Substitutions in a nanobody against bacterial thioredoxin

The surface that the nanobody covers on bacterial thioredoxin surrounds the active site, where a pair of cysteines carries out disulfide exchange. It is made of several neighbouring loops and short stretches of helix.

Target sequence: MATIDVTDSTFEATVLKSDKPVLVDFWADWCGPCKQLSPVVEELSDKYEGQMVFAKIDTNANTATPMNYQVMALPTLLVFKDGQVVNQITGATTKAKLVQAIEGSL

Starting nanobody (VHH) sequence: QVQLVETGGGLVQAGGSLRLSCAASGRSISDYFIAWFRQAPGTEREFVALILSDGSTYYADSVKGRFVISRDNDKNMAYLQMNSLKSEDTAIYYCGAGEYDPERESYSLEPLAYWGQGTQVTVSS

Predicted structure:
């Protein structure tokens, strides 16, 4: 299962109203560390299929959502559960740290 | 804190060209990425173009091939050359600046709140 692209207008329905936890990848195409993280997030989206929704949001095209959730750096991963942020990772990270954050949020 | 002033806007016929300037003061822009955004009345601010400190450039699909972003660190300036202008390019254009944190390997979005007053570009048909 691939990640789901979300926008400022689709964020509520896909992320906030989800009945599963949602990991949201805030990225931009000029962000080298974001590009390095992308294949790891895709791999984990397959591993946790059915347990967690994996979304990504292009911060070049979508400026309201990062502002609303005080995302002040890229890359940033937010984990939502029942419409609330329950975990945050900012900057470069490892697969092991991502797995820990995901497992702690299930 | 960097301060930014946009200039170079104006009225232009469709198909024409304009060059916008982003003048920085307070700090050298050599360690900053510079971005241009635009906002038409009744719309949200839209990304246009970005240039990193190493000179790498990125463009929104709507302007790719028509706009060219550049920088002159010695003059503390960035520029947006806008060619083949269309009526949908009518907007107030803003430049912004942001930092890279090498320890976190992250790009700061908060300094994109370092915006000038904007410069109006109006493209007539």
């Amino acid at each position: 299962m691939a990640t789901i692209d979300v926008t400022d207008s689709t964020f509520e329905a896909t992320v906030l109203k989800s009945d599963k936890p949602v990991l949201v990848d805030f990225w931009a195409d000029w962000c080298g560390p974001c590009k390095q993280l992308s294949p790891v997030v895709e791999e984990l989206s397959d591993k946790y299929e059915g347990q967690m929704v994996f979304a990504k949001i292009d911060t070049n095209a979508n400026t309201a959502t990062p502002m609303n959730y005080q995302v002040m750096a890229l890359p940033t991963l937010l984990v939502f559960k029942d419409g609330q942020v329950v975990n945050q990772i900012t900057g470069a990270t490892t697969k092991a740290k991502l797995v820990q954050a995901i497992e702690g949020s299930l | 804190q960097v301060q930014l002033v946009e200039t170079g806007g104006g009225l232009v016929q469709a198909g024409g060209s304009l060059r916008l300037s982003c003048a920085a003061s307070g700090r050298s822009i050599s360690d900053y990425f510079i971005a241009w955004f635009r906002q038409a009345p009744g719309t949200e601010r839209e990304f246009v173009a970005l240039i990193l400190s190493d000179g790498s450039t990125y463009y929104a699909d709507s302007v790719k091939g028509r706009f060219v972003i550049s920088r002159d660190n010695d003059k503390n300036m960035a520029y947006l050359q806008m060619n083949s202008l269309k009526s949908e390019d009518t907007a107030i254009y803003y430049c912004g600046a942001g930092e890279y944190d090498p320890e976190r390997e992250s790009y700061s979005l908060e300094p994109l709140a370092y915006w000038g007053q904007g410069t109006q570009v109006t493209v007539s048909s």

All structures and changes in binding described here come from computer prediction, with nothing measured in the lab. Each trial applies script-chosen substitutions to the best design so far, called the reference, and is compared with it. Residues are numbered sequentially along each chain, not by an antibody scheme. Substitutions are always in the binder, whose variable loops are CDR1, CDR2 and CDR3.

Trial 1 makes R104Y+Y107G+L109I in CDR3. The starting design has no reliable placement on the target, so no contacts can be assigned to its residues. Predicted affinity decreases. The variant cannot be placed reliably either, leaving no structural explanation.

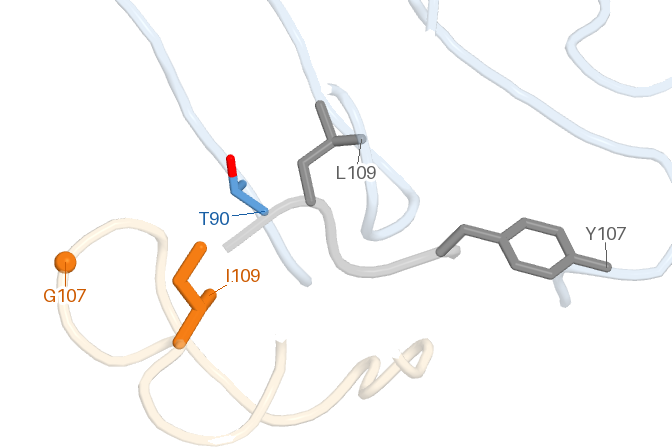
L109I and Y107G in superimposed models near target T90, with old side chains in gray, new ones in orange and target residues in blue. These views use one predicted model apiece and draw its polar contacts as dashes; the text goes by what most predictions agree on, which may be fewer bonds.

Trial 2, L52W+L109I+E110I, enlarges a CDR2 side chain and, in CDR3, reshapes a leucine and removes a negative charge. Predicted affinity stays about level, and the starting design remains the reference. Despite the added hydrophobic surface, the binding position is still uncertain.

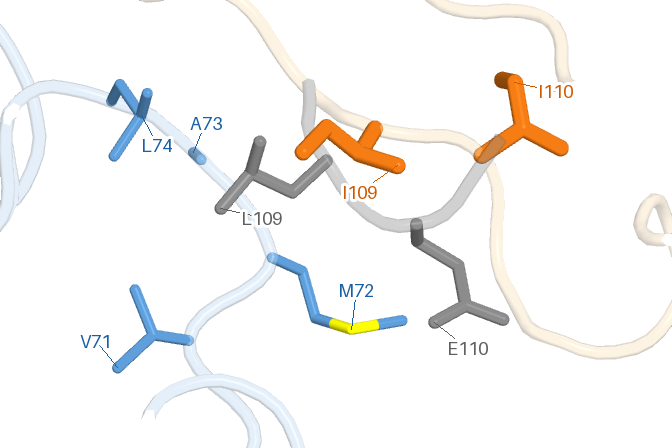
L109I and E110I beside target V71, M72, A73 and L74.

In trial 3, Y58W replaces a CDR2 tyrosine, whose partners are unknown, with a larger aromatic residue. There is no appreciable change in predicted affinity, and the substitution is not kept. W58 is modelled against target W30 and K35, so a plausible contact can appear without improving the design.

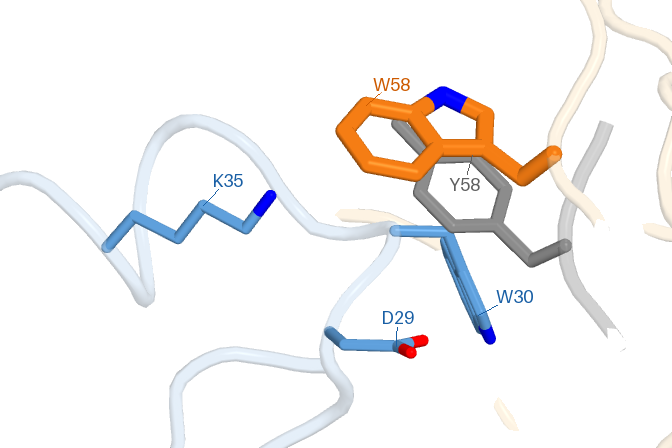
Y58W with target D29, W30 and K35.

Trial 4 tests L50Y+Y58W+Y107K, adding aromatic bulk to CDR2 and exchanging a CDR3 ring for a positive charge. The result is a decrease in predicted affinity. With no dependable model of the complex, the loss cannot be traced to any contact.

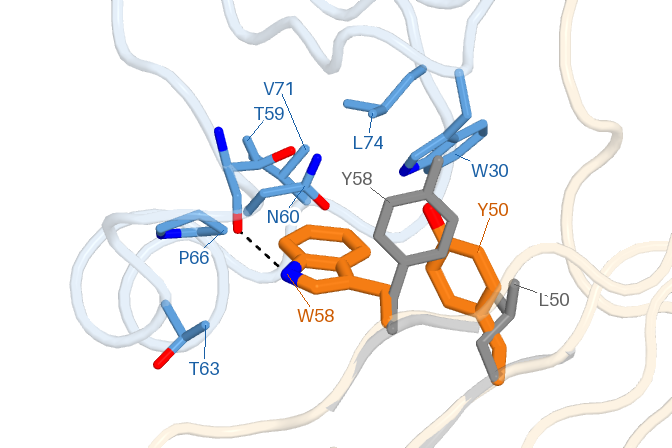
Y58W and L50Y in superimposed models, with target W30, T59, N60, T63, P66, V71 and L74.

Trial 5 makes only L109K, turning a hydrophobic CDR3 residue of the starting design into a charged one. Predicted affinity decreases. A charge may be unwelcome here, although the placement is too uncertain to show why.

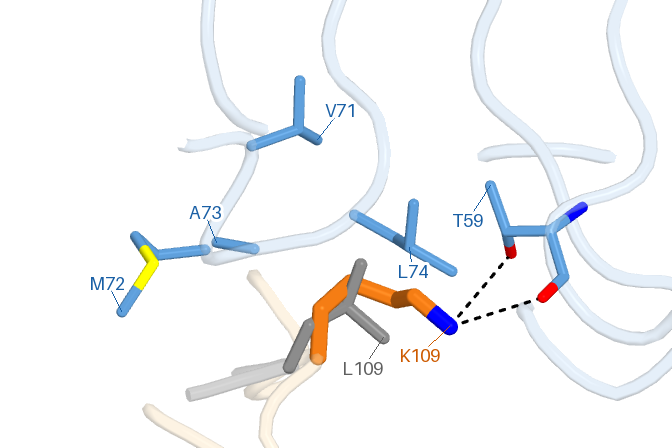
L109K near target T59, V71, M72, A73 and L74.

Trial 6, Y107R, exchanges the nearby tyrosine for a long, positively charged side chain. Relative to the starting design, predicted affinity decreases. There are again no trustworthy contacts, but the single substitution shows that tyrosine is preferred to arginine here.

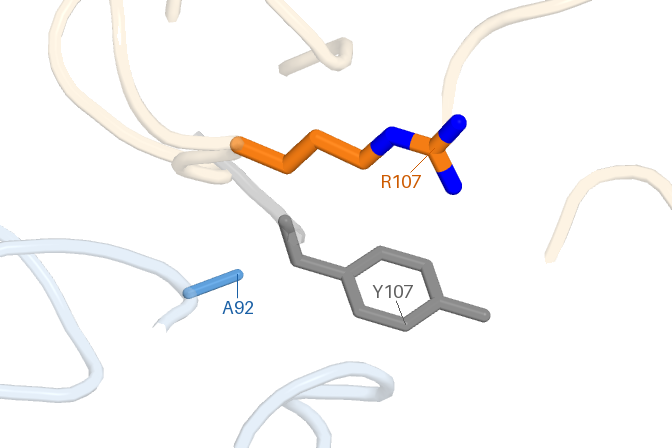
Y107R in superimposed models, with target A92.

Trial 7 applies R104L+L109W+Y114W to the starting design, removing a charge from CDR3 and adding two tryptophans. Predicted affinity increases greatly, and this variant becomes the reference.

The nanobody now takes up a defined position. The backbone of L104 hydrogen bonds to that of target A92. W109 forms a similar backbone bond with target M72 and rests against target M72, A73 and L74, while W114 has no consistent contact. The broad indole ring of W109 plausibly suits this hydrophobic stretch and helps hold the two backbones together, but the trial alone cannot divide the credit among its substitutions.

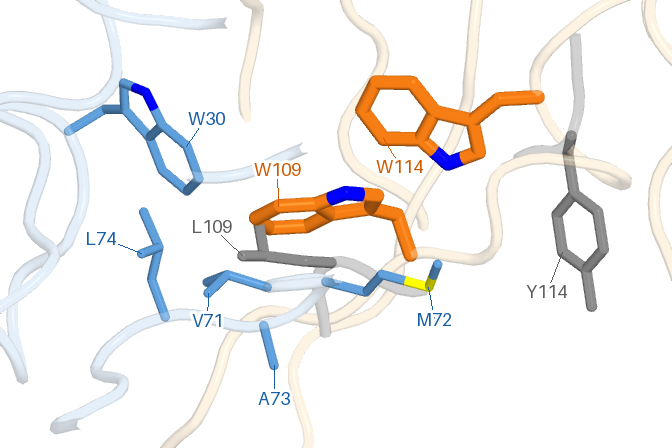
L109W and Y114W in superimposed models, with target W30, V71, M72, A73 and L74.

Trial 8 makes W109Y, changing the residue that lies on target M72, A73 and L74 and bonds to the M72 backbone. Predicted affinity decreases, so tryptophan stays. Y109 keeps the backbone bond but leans on target W30 in place of those hydrophobic residues. Binder framework residue E44 also comes close to target D8, another negative charge. The smaller, more polar ring probably covers the hydrophobic stretch less well, and charge repulsion may add to the cost.

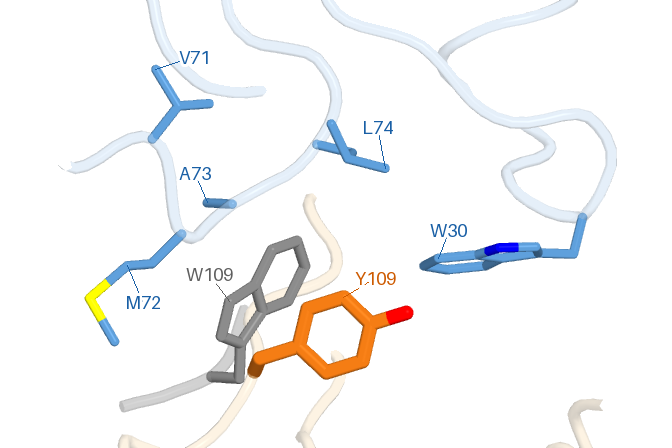
W109Y among target W30, V71, M72, A73 and L74.

Trial 9 introduces L50D in CDR2, where the leucine sits against target W30. A large decrease in predicted affinity follows, and the nanobody loses its defined position. The likely reason is that aspartate offers little nonpolar surface to the tryptophan ring, and its charge is costly to take out of water.

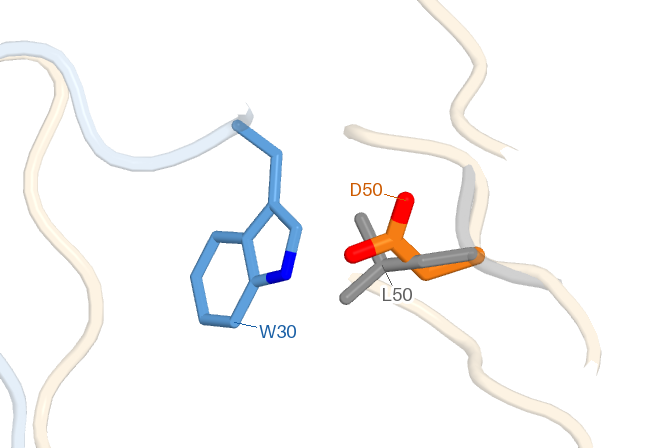
L50D in superimposed models, with target W30.

Trial 10 combines L52A+L104Y+E105L. In the reference, L52 only grazes target W30, L104 shares a backbone hydrogen bond with target A92, and E105 lies against that same alanine. Predicted affinity decreases sharply. No reliable arrangement remains, so the contacts cannot show whether the shorter side chain, the added ring or the lost charge is responsible.

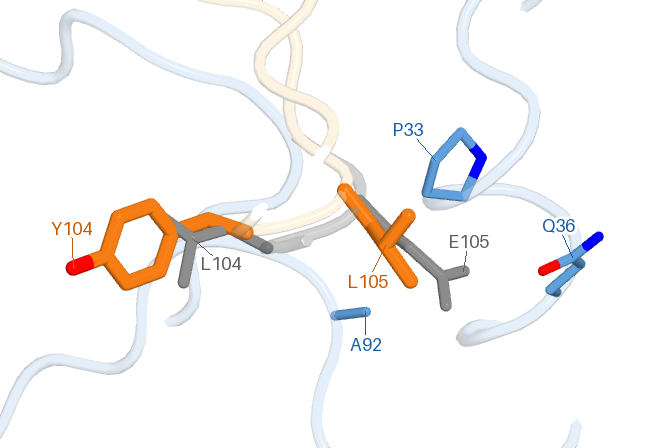
E105L and L104Y near target P33, Q36 and A92.

Trial 11, S28T+L104R+W109L, alters a CDR1 serine with no lasting target contact and restores two starting residues. L104 is bonded to the backbone of target A92, and W109 covers target M72, A73 and L74. Predicted affinity decreases greatly, and the placement becomes uncertain again. W114 is still present, which suggests that the gain in trial 7 depends on position 104, position 109 or both, provided that S28T is harmless.

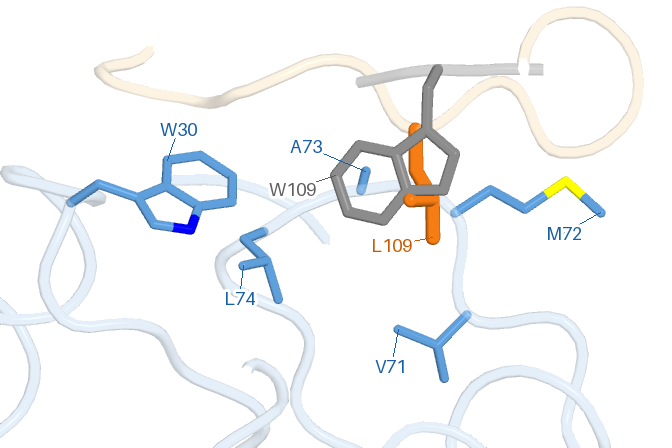
W109L in superimposed models, with target W30, V71, M72, A73 and L74.

In trial 12 the substitutions are L50F+Y107N+S108Y. L50 touches target W30 and S108 touches target A73. Y107 lies across target W30, C31 and P33, with its backbone hydrogen bonded to that of target L74. The variant shows a large decrease in predicted affinity and has no dependable position. Losing the ring at 107 is one plausible cause, and crowding by the new rings at 50 and 108 is another.

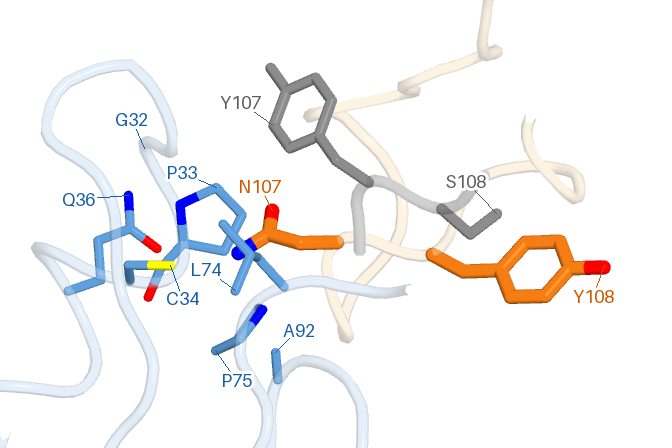
Y107N and S108Y in superimposed models, with target G32, P33, C34, Q36, L74, P75 and A92.

Trial 13 makes L50F+Y58R+S108L. Both L50 and Y58 press against target W30, and S108 meets target A73. Predicted affinity decreases steeply, and the complex is no longer well defined, even with Y107 and W109 intact. Disturbing the side chains around target W30 may be the cause, though the extra bulk at 108 cannot be excluded.

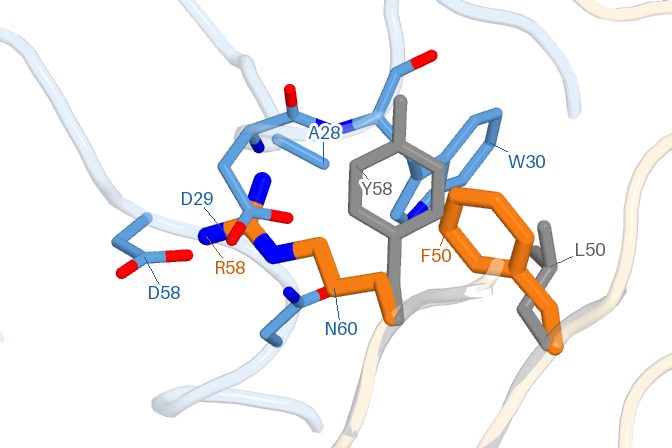
Y58R and L50F in superimposed models, with target A28, D29, W30, D58 and N60.

Trial 14 tests L104N+S106V+S108K in CDR3. Beforehand, L104 has its backbone bond to target A92, S106 just brushes target L74, P75 and G91, and S108 rests on target A73. Predicted affinity increases, and all three substitutions pass into the reference.

N104 keeps the backbone bond, V106 fits against target G91, and K108 maintains the contact with target A73. Valine may fill space that serine leaves open, and its branched side chain favors an extended backbone, but its contribution is not isolated. The bond at 104 uses main-chain atoms, which is consistent with its surviving a change from a nonpolar to a polar side chain.

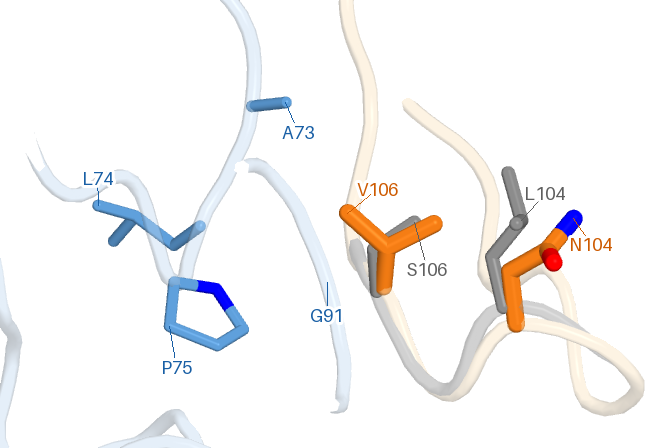
S106V and L104N with target A73, L74, P75 and G91.

Trial 15 makes L52K at the CDR2 leucine that lightly touches target W30. The outcome is an increase in predicted affinity, and the variant becomes the reference. K52 hydrogen bonds to the backbone of target W30, so the gain probably comes in part from replacing a marginal nonpolar contact with a polar one that the leucine side chain cannot make.

The rest of the interface shifts too. Binder framework residue F47 gains contact with target W30 and a backbone bond with target N60, and V106 reaches target A73. Meanwhile binder E44, Y58 and W109 lose contact with target A64, D29 and A73, respectively.

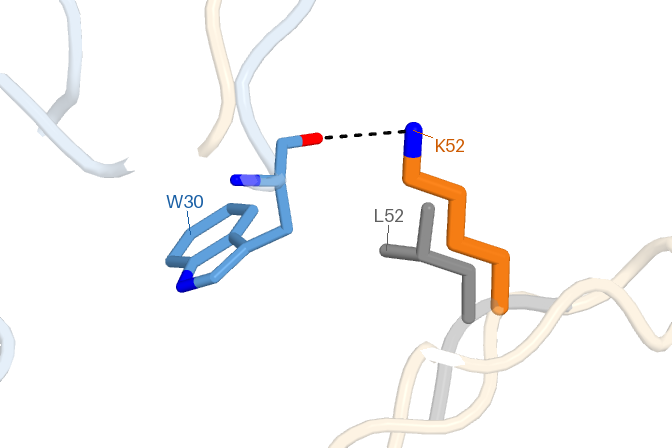
L52K beside target W30.

Trial 16 combines L50Y+E105P+Y107F. L50 contacts target W30, E105 contacts target P33 and A92, and Y107 spans target W30, C31 and P33 while bonding to the backbone of target L74. Predicted affinity decreases by a large margin.

Much of the local interface survives. Y50 still meets target W30, and P105 keeps the glutamate's partners while adding a backbone bond to target A92. F107 loses only target P33. Elsewhere, binder F33 leaves target W30, and the hydrogen bonds from binder R45 and F47 to target T63 and N60 disappear, while binder F37, E44 and W109 pick up target W30, A61 and A73, respectively. The larger ring at 50 may push the framework out of place, but the contacts do not single out a cause.

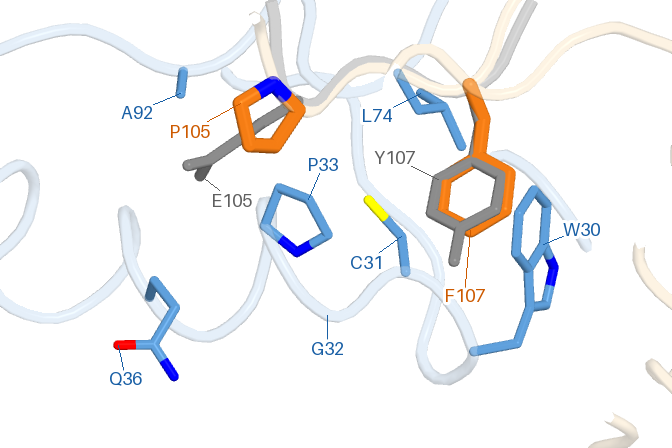
Y107F and E105P with target W30, C31, G32, P33, Q36, L74 and A92.

Trial 17, L50Q+Y58W+E105Y, changes CDR2 residues that lie against target W30, along with the glutamate next to target P33 and A92. There is a large decrease in predicted affinity, and the nanobody cannot be placed with confidence. A polar residue at 50 may be harmful, as in trial 9, although either new ring could also interfere. The neutral result for Y58W in the starting design need not carry over to this reference.

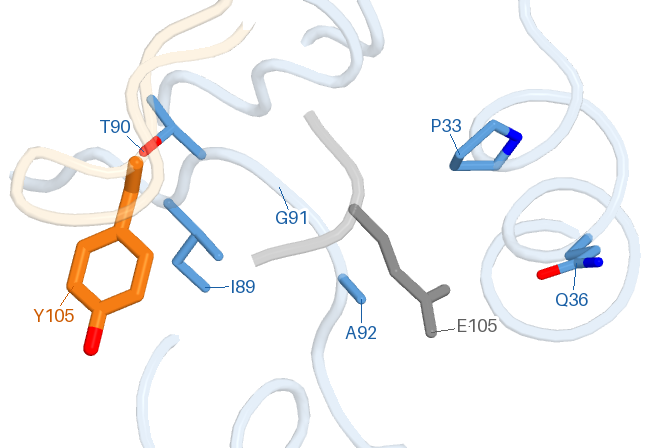
E105Y in superimposed models, with target P33, Q36, I89, T90, G91 and A92.

Trial 18 makes Y107Q alone, replacing the tyrosine that covers target W30, C31 and P33 and pairs with the backbone of target L74. Predicted affinity decreases greatly. Q107 retains the backbone bond and the contacts with target W30 and C31, but not P33. New contacts from binder E44, K52 and Y58 to target A64, W30 and D29, respectively, do not compensate. A flexible amide probably cannot replace the flat surface of the ring. Since phenylalanine also loses target P33 in trial 16, the tyrosine hydroxyl may matter as well.

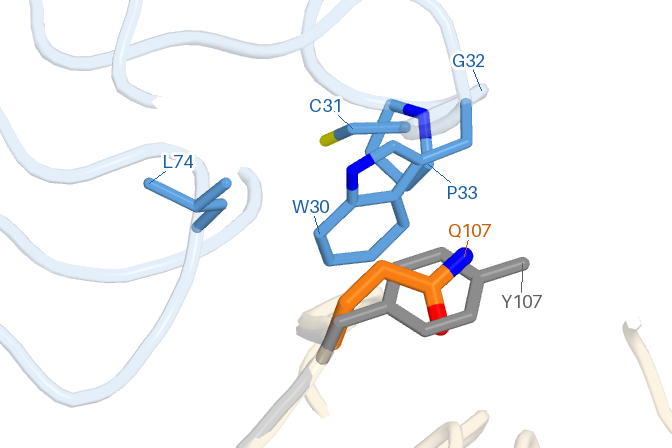
Y107Q with target W30, C31, G32, P33 and L74.

The best design overall is the one from trial 15. It differs from the start by L52K+R104N+S106V+S108K+L109W+Y114W, has much higher predicted affinity, and forms a confidently modelled interface.

Final sequence: QVQLVETGGGLVQAGGSLRLSCAASGRSISDYFIAWFRQAPGTEREFVALIKSDGSTYYADSVKGRFVISRDNDKNMAYLQMNSLKSEDTAIYYCGAGEYDPENEVYKWEPLAWWGQGTQVTVSS

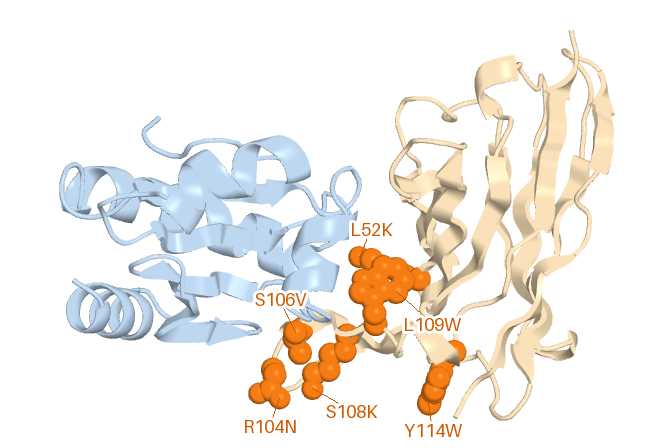
The whole final complex, with thioredoxin in pale blue, the nanobody in pale orange and the side chains that differ from the start as orange spheres.

Against this target, the predictions favor a CDR3 that pairs its backbone with the exposed loops, joining binder positions 104, 107 and 109 to target A92, L74 and M72. Side chains still matter, because weaker-ranked variants keep the bonds at 107 and 109. Single substitutions support tyrosine at 107, over target W30, C31 and P33, and tryptophan at 109, which finishes against target W30 and M72. Leucine or asparagine at 104, glutamate at 105, valine at 106 and serine or lysine at 108 are compatible with this arrangement, though none is tested alone.

The predictions also favor surrounding target W30 with nonpolar and aromatic side chains, here binder F33, F47, L50 and Y58, with a lysine at 52 to reach its backbone. Binder framework residues R45 and F47 extend the interface through hydrogen bonds to target T63 and N60, while binder E44 remains near the like charge of target D8. The clearest things to avoid are aspartate at 50, glutamine or arginine at 107, and lysine or a smaller ring at 109. Every variant that replaces L50 or Y107, alone or in combination, has lower predicted affinity than its reference.